Side-chain swaps in a minibinder against TsaE

The binder covers a strand of its target, the loops at either end and part of a nearby helix. The target is the tRNA threonylcarbamoyladenosine biosynthesis protein TsaE from Verrucomicrobiota. The 69-residue minibinder pairs its fifth strand with the TsaE strand and lays its helix against the preceding TsaE loop. All structures and effects described here are predicted, and none is measured.

Target sequence: MQHVVSFISNSPEETFELGRQWASDVSSGWIIGLMGDLGTGKTQLIKGLSVGMGIEAIVSSPTFSLLQEHDEEGRLSLAHIDLYRLESQTEIVGAGLEHFLVSPHGVTAVEWYERWLVAKWQPGQALPESVHPSEGVTLRLAVLSDIGETEREIKYEDFSG

Starting binder sequence: MYFLIKRDKNGELEVETVESEEDVSGDYDYLAEYNPDTDLFYVKDRNGNALLLDPDEFEEFLEEFAAQR

Computed backbone of the complex, before any changes:
């Protein structure tokens, strides 16, 4: 039954708040894969998730990084990965990121997940076998789209191993 | 190769290089590991936070760290 959720965001603040609400859904073994063009709100959504998980930013963080990891002892960890600059699964594996994308200890949130997925996919379609989550893993896939000047559509679906 | 990222007694950026993790000692704010096979820096603080950075991003990180005092 189900299971595609569609959310209309009218501002960066609404996208952030959706991410904050997602923090109540996640647990160890969750992967959140975000797909969509530049400017559709992927980073804002993950910032909301991070705040909802109670995570503080690294003070000296550069503007961009391939991975930001927050693994404070005694807390649910978050790995925030941005795959924009990597062009293939081979590059992703070579950078040492595979375990975050297949069998994470905590929560992984991924911008530009289409770099890992490789096949075309839209909410409501069968998930390619190559990215089917293993037992104990949940994959939330979200496609973020522009539908107006300030309006974004966030459609997402969960898959469990 | 490891880099201990810290401040000297005047608050200025100091980077100490050590060849192996077992030789890491003393105070530091961040520990960075450079992997020559990937050309990436894995930078950790003492609170469980980490970044994976290419060389340009690592240089930006050091500049931001240095500027905070």
């Amino acid at each position: 039954m189900q299971h595609v959720v569609s959310f209309i965001s009218n501002s960066p603040e609404e996208t952030f708040e959706l991410g904050r609400q997602w923090a109540s859904d996640v647990s160890s073994g969750w992967i959140i894969g975000l797909m969509g063009d530049l400017g559709t709100g992927k980073t804002q959504l993950i910032k909301g998730l991070s705040v909802g998980m109670g995570i503080e930013a690294i003070v000296s963080s550069p503007t961009f990084s391939l991975l930001q990891e927050h693994d404070e002892e005694g807390r649910l960890s978050l790995a925030h990965i941005d795959l924009y600059r990597l062009e293939s699964q081979t590059e992703i594996v070579g950078a040492g990121l595979e375990h975050f994308l297949v069998s994470p200890h905590g929560v992984t949130a991924v911008e530009w997940y289409e770099r890992w997925l490789v096949a075309k996919w839209q909410p409501g379609q069968a998930l390619p076998e190559s990215v089917h989550p293993s037992e104990g893993v949940t994959l939330r896939l979200a496609v973020l789209s522009d539908i107006g000047e300030t309006e974004r559509e966030i459609k997402y679906e969960d898959f469990s191993g | 190769m490891y880099f201990l990222i810290k401040r000297d007694k005047n608050g200025e950026l100091e980077v100490e290089t050590v060849e192996s993790e077992e030789d890491v000692s003393g105070d530091y704010d961040y520990l960075a590991e450079y992997n020559p096979d990937t050309d990436l820096f894995y930078v950790k603080d003492r609170n469980g936070n980490a970044l994976l950075l290419d060389p340009d991003e690592f240089e930006e990180f050091l500049e931001e760290f240095a500027a905070q005092r």

Trial 1 makes the binder swaps L51M and E57D. Leu51, on the fifth strand, rests on TsaE Gln68, while Glu57, in the helix, touches TsaE Phe64 and forms a salt bridge with TsaE Arg85. Together the swaps boost predicted binding, and this variant becomes the working design. Asp57 keeps both contacts, and Met51 reaches TsaE Ile58, Ser61 and Pro62. Flexible methionine may fit this loop better, although neither swap is tested alone.

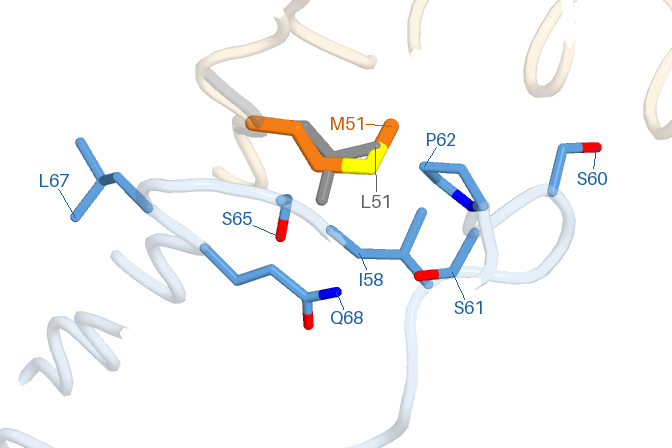
L51M near TsaE Ile58, Ser61, Pro62 and Gln68, with the old side chain gray, the new one orange and target residues blue. Each close-up shows one of several predicted models, with close polar atoms joined by dashes; a bond that most other predictions lack is treated as absent in the text.

Trial 2 applies M51E and D57L, replacing the methionine against that loop and the aspartate paired with TsaE Arg85. Modeled binding is far looser. Glu51 hydrogen-bonds to TsaE Gln68 but leaves the loop, Leu57 makes only glancing contact, and binder Glu60 loses its hydrogen bonds to TsaE Thr63. Poorer packing along the loop is a plausible cause.

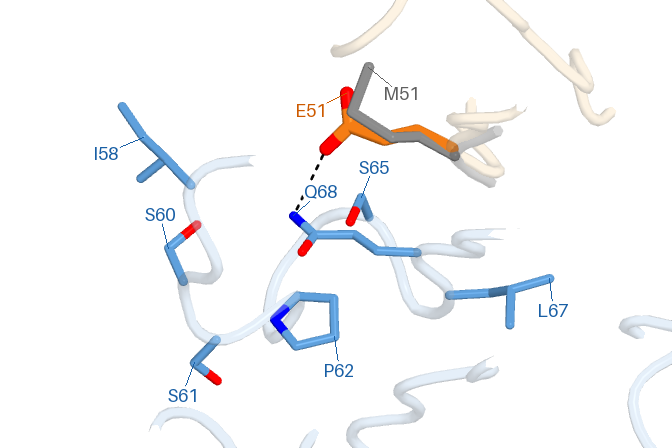
M51E near TsaE Ile58, Ser61, Pro62 and Gln68.

Trial 3 combines D54S and F61V. The binder's loop residue Asp54 forms a salt bridge with TsaE Arg85, and its helix residue Phe61 lies on TsaE Ser60 and Pro62. Predicted binding deteriorates relative to the working design. Ser54 only grazes the arginine and Val61 makes no lasting contact, so either shortened side chain could be responsible.

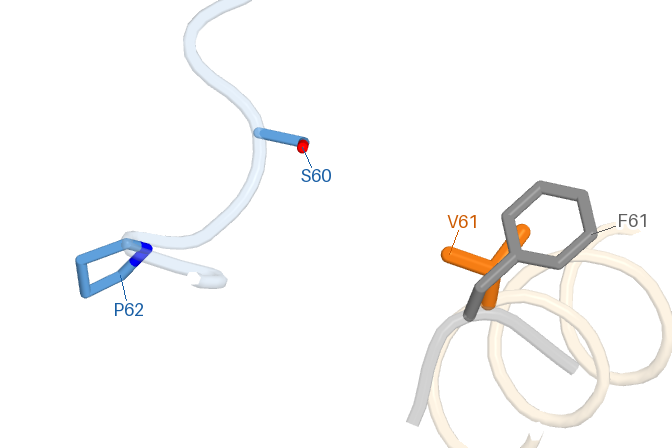
F61V beside TsaE Ser60 and Pro62.

Trial 4 tests E60A in the helix, where Glu60 touches TsaE Pro62 and Thr63 and hydrogen-bonds to the threonine's backbone and side chain. This form is predicted to perform worse than the working design. Ala60 has no steady contact, which suggests that the glutamate's reach and carboxylate help hold the helix on the target.

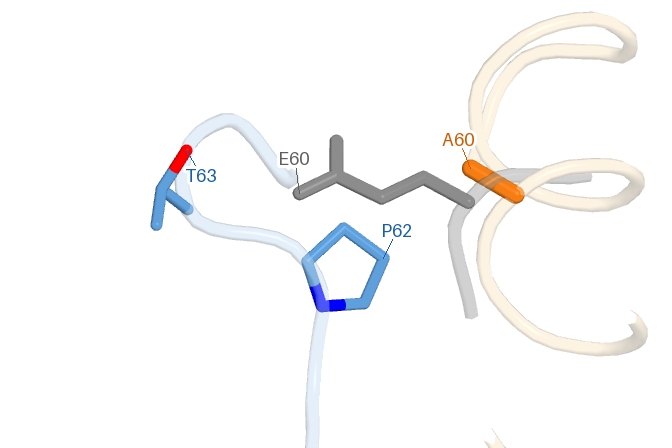
E60A beside TsaE Pro62 and Thr63.

Trial 5 introduces N49Y on the fifth strand, where Asn49 meets TsaE Ile58 and hydrogen-bonds to TsaE His70. Predicted affinity stays about the same, and the swap is not kept. Tyr49 touches both residues and hydrogen-bonds to TsaE Ser61 and Gln68, but binder Met51 loses TsaE Ile58 and Ser61. The gains and losses may cancel.

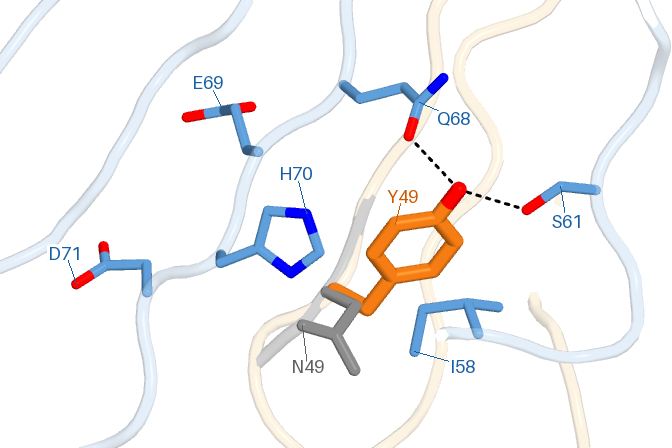
N49Y among TsaE Ile58, Ser61, Gln68 and His70.

Trial 6, N49K, replaces the same asparagine beside TsaE Ile58 and His70. In the model, it appears to impair binding severely. No reliable arrangement of the complex emerges, so contacts cannot show why, though a positive charge may be poorly accommodated here.

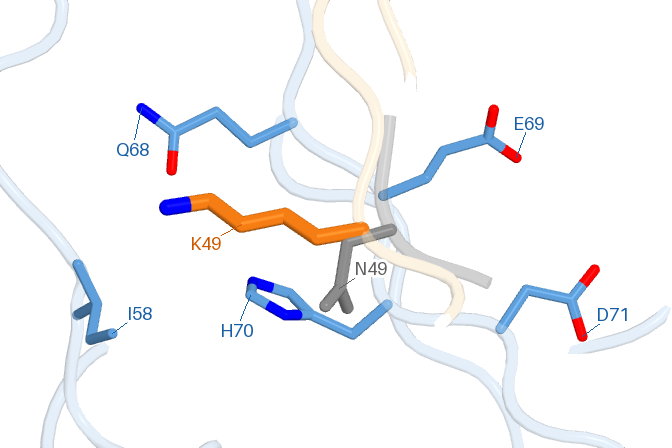
N49K near TsaE Ile58, Gln68 and His70.

Trial 7 pairs L52I with D57E. Leu52, on the fifth strand, nestles against TsaE Leu66 and Leu67 and shares backbone hydrogen bonds with them, while Asp57 meets TsaE Phe64 and Arg85. Placed in the working design, the pair greatly impairs predicted binding. Both new residues keep these contacts, and only binder Met51's contact with TsaE Pro62 disappears, which hardly explains the drop. Isoleucine's branching next to the backbone may fit poorly, but its effect is not isolated.

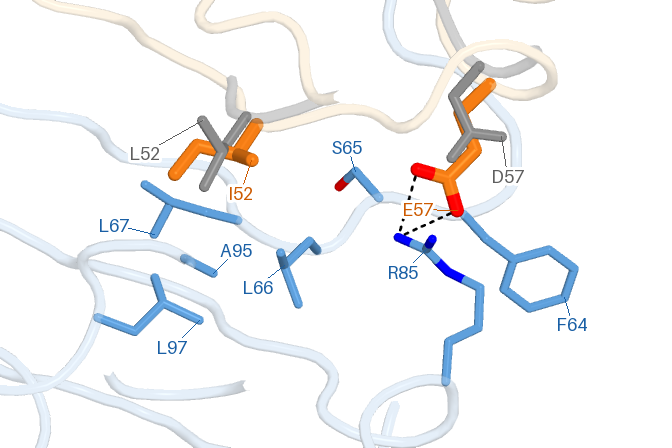
L52I and D57E with TsaE Phe64, Leu66, Leu67 and Arg85.

Trial 8 makes L52V alone, shortening the side chain that lies on TsaE Leu66 and Leu67. Much looser binding is expected, and the binder cannot be placed with confidence. Valine branches as isoleucine does, suggesting that this patch needs leucine's shape as well as its hydrophobicity.

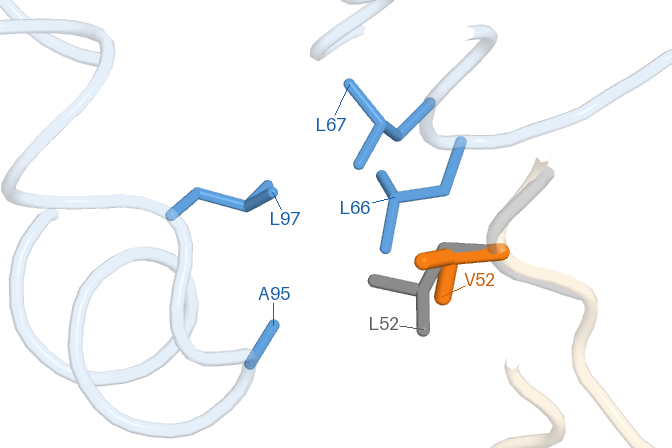
L52V facing TsaE Leu66, Leu67, Ala95 and Leu97.

Trial 9 combines L52Y, at the same leucine patch, with F65S in the helix, where Phe65 touches TsaE Ser60. Computed binding deteriorates sharply, and the binder's position is uncertain. Tyrosine may be too bulky for the patch, though losing the phenylalanine ring could also contribute.

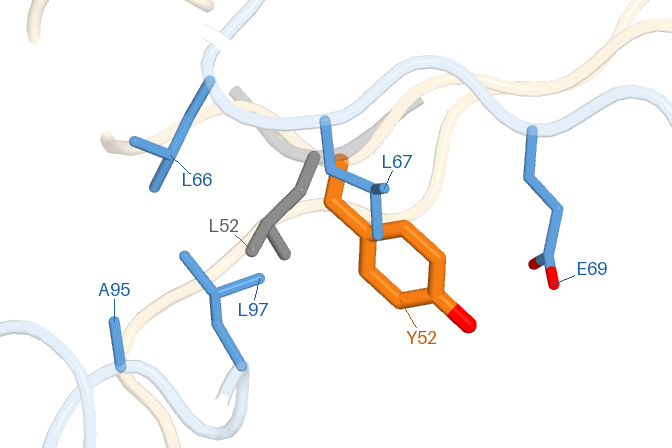
L52Y facing TsaE Leu66, Leu67, Ala95 and Leu97.

Trial 10 makes E64Q and Q68E late in the helix. Binder Glu64 skims TsaE Ser60 and Ser61, while binder Gln68 touches TsaE Val59 and hydrogen-bonds to its backbone and to TsaE Ser60. This form is predicted to outperform the working design, and both swaps are carried forward. Gln64 now rests on TsaE Ser60, and Glu68 lies against TsaE Val59 and Ser60, keeping the hydrogen bond to the serine. Binder Met51 also gains TsaE Gln68. The helix may sit more snugly, through either swap or both.

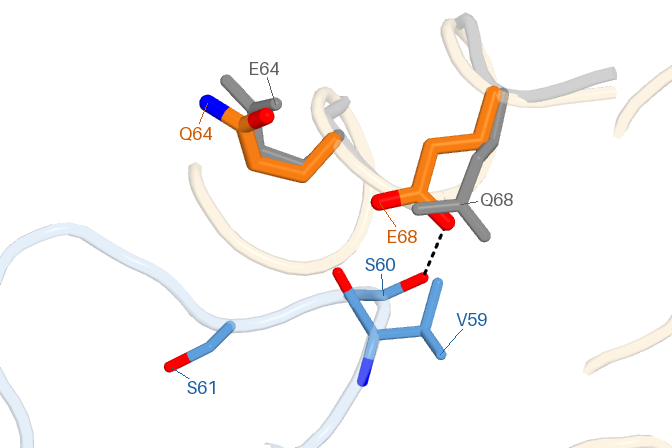
E64Q and Q68E beside TsaE Val59, Ser60 and Ser61.

Trial 11 tests N49S, at the asparagine that contacts TsaE Ile58 and His70. Predicted affinity falls steeply. Ser49 keeps both interactions, and only binder Tyr30's contact with TsaE Ser60 is lost, so the contacts do not account for the result.

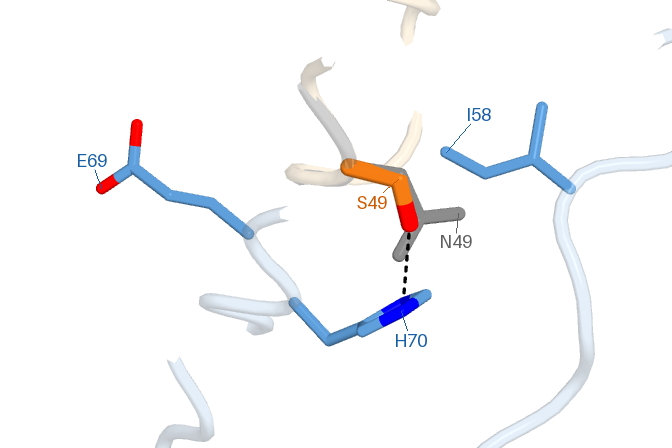
N49S near TsaE Ile58, Glu69 and His70.

Trial 12, D57F, replaces the aspartate that touches TsaE Phe64 and pairs with TsaE Arg85. As modeled, it leaves binding about unchanged, and the aspartate stays. Phe57 lies against TsaE Pro62, Phe64 and Arg85, so ring packing may compensate for the missing salt bridge.

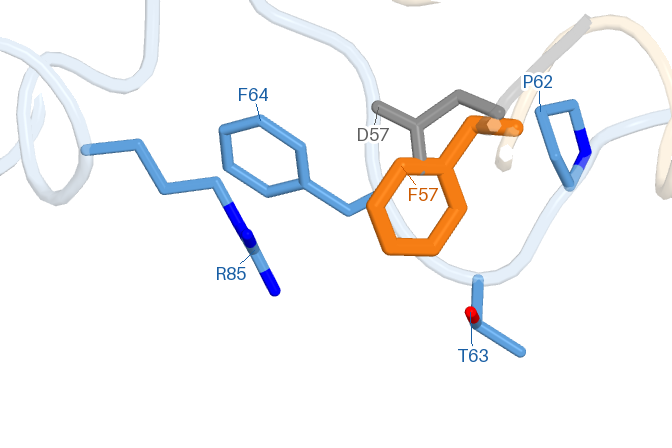
D57F among TsaE Pro62, Phe64 and Arg85.

Trial 13 introduces Y42I on the fourth strand, where Tyr42 hydrogen-bonds to TsaE Glu69. In the working design, the swap strongly impairs predicted binding and yields no dependable complex. Isoleucine lacks both the ring and the hydroxyl, and either loss could matter.

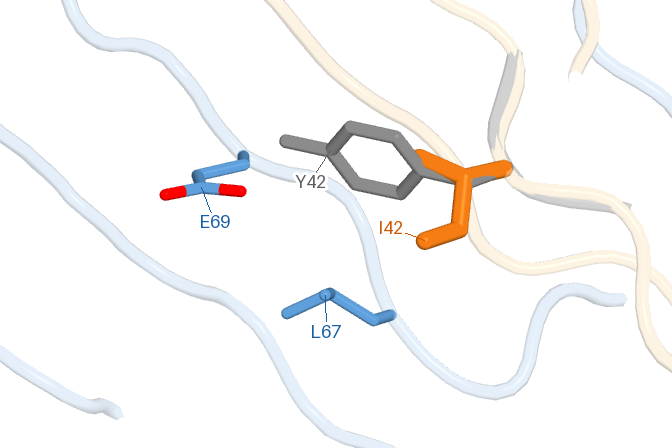
Y42I laid onto the earlier design's pose, near TsaE Leu67 and Glu69.

Trial 14 makes L40Y and Y42V on that strand, where Leu40 touches TsaE Leu66 and Ala95 and Tyr42 bonds to TsaE Glu69. The prediction is far looser binding, with no trustworthy placement. Removing Tyr42 could suffice, as the previous trial suggests, but crowding by Tyr40 is also possible.

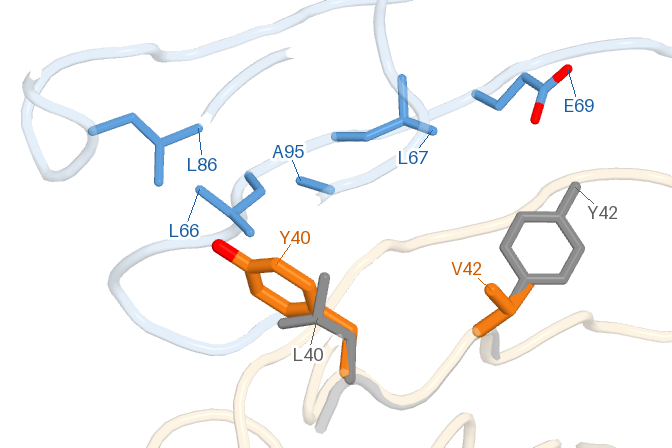
L40Y and Y42V laid onto the earlier design's pose, near TsaE Leu66, Glu69 and Ala95.

Trial 15 tests D54Q, at the loop aspartate that forms a salt bridge with TsaE Arg85. Predicted binding improves, and the swap joins the working design. Gln54 hydrogen-bonds to the arginine, and binder Asp57 gains contact with TsaE Pro62. A longer, neutral side chain may meet the arginine at a better angle.

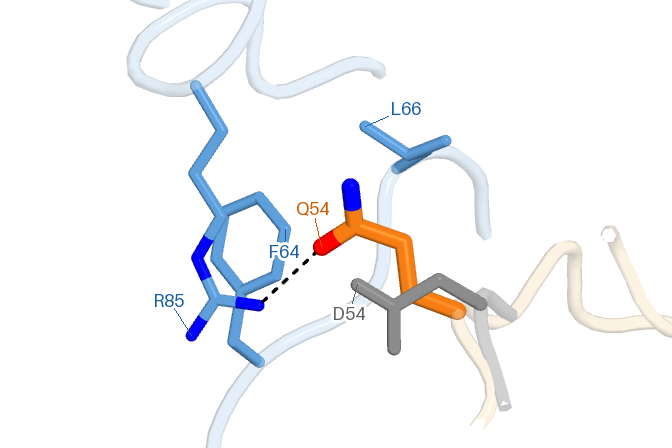
D54Q near TsaE Phe64, Leu66 and Arg85.

Trial 16 combines E60A and E68Q. Binder Glu60 engages TsaE Pro62 and Thr63, and binder Glu68 engages TsaE Val59 and Ser60. This form is computed to perform worse than the working design. Both new residues merely brush the target. Losing the hydrogen bonds to the threonine probably contributes, since E60A alone is also unfavorable.

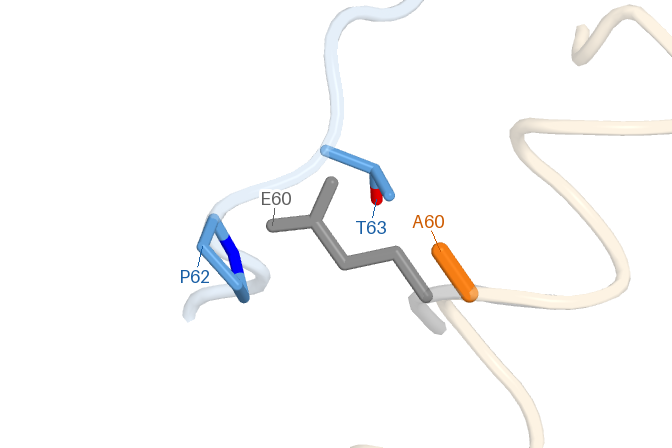
E60A beside TsaE Pro62 and Thr63.

Trial 17, E68G, removes the side chain that touches TsaE Val59 and hydrogen-bonds to TsaE Ser60. Predicted affinity holds about level, and the swap is not adopted. Gly68 has no persistent contact, but binder Arg69 gains a backbone hydrogen bond to TsaE Ser60, which may offset the loss.

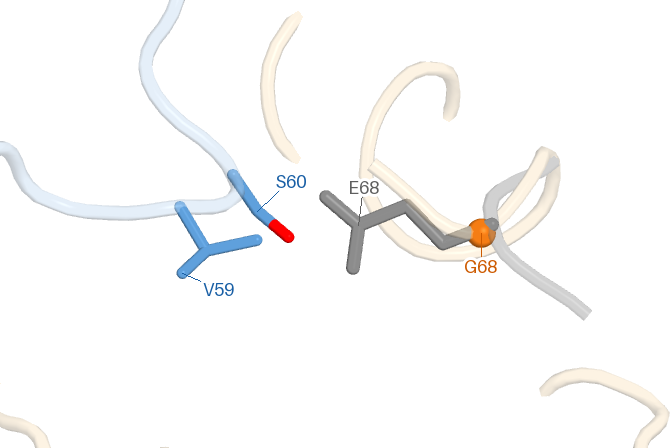
E68G beside TsaE Val59 and Ser60.

The best design is that of trial 15, which carries L51M, D54Q, E57D, E64Q and Q68E and is predicted to bind far better than the starting design.

Final binder sequence: MYFLIKRDKNGELEVETVESEEDVSGDYDYLAEYNPDTDLFYVKDRNGNAMLLQPDDFEEFLEQFAAER

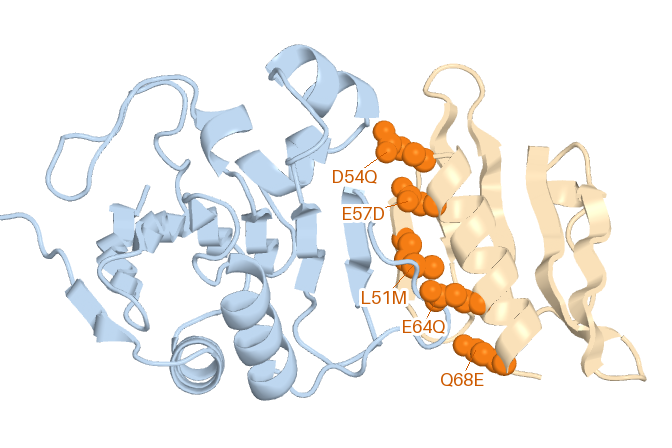
The final complex, with TsaE pale blue, the binder pale orange and the side chains that differ from the start as orange spheres.

The predictions favor a binder whose residues 48, 50 and 52 pair through their backbones with TsaE along Leu66 to Asp71. Around this pairing they favor binder Leu52 on the target's leucines, Tyr42 facing TsaE Glu69 and Asn49 beside TsaE His70, where tyrosine is also tolerated. Binder Met51 appears to suit the loop around TsaE Pro62, though it is only tested alongside other swaps.

Near TsaE Arg85, the predictions favor glutamine at binder position 54 and accept aspartate or phenylalanine at 57. The helix does best with Glu60 bonded to TsaE Thr63, and possibly with a ring at 61, whereas its side chain at 68 appears dispensable. The single swaps to avoid put isoleucine at binder position 42, lysine or serine at 49, valine at 52 or alanine at 60. Valine at 42, glutamate at 51 and isoleucine or tyrosine at 52 also look unfavorable, on the weaker evidence of paired swaps.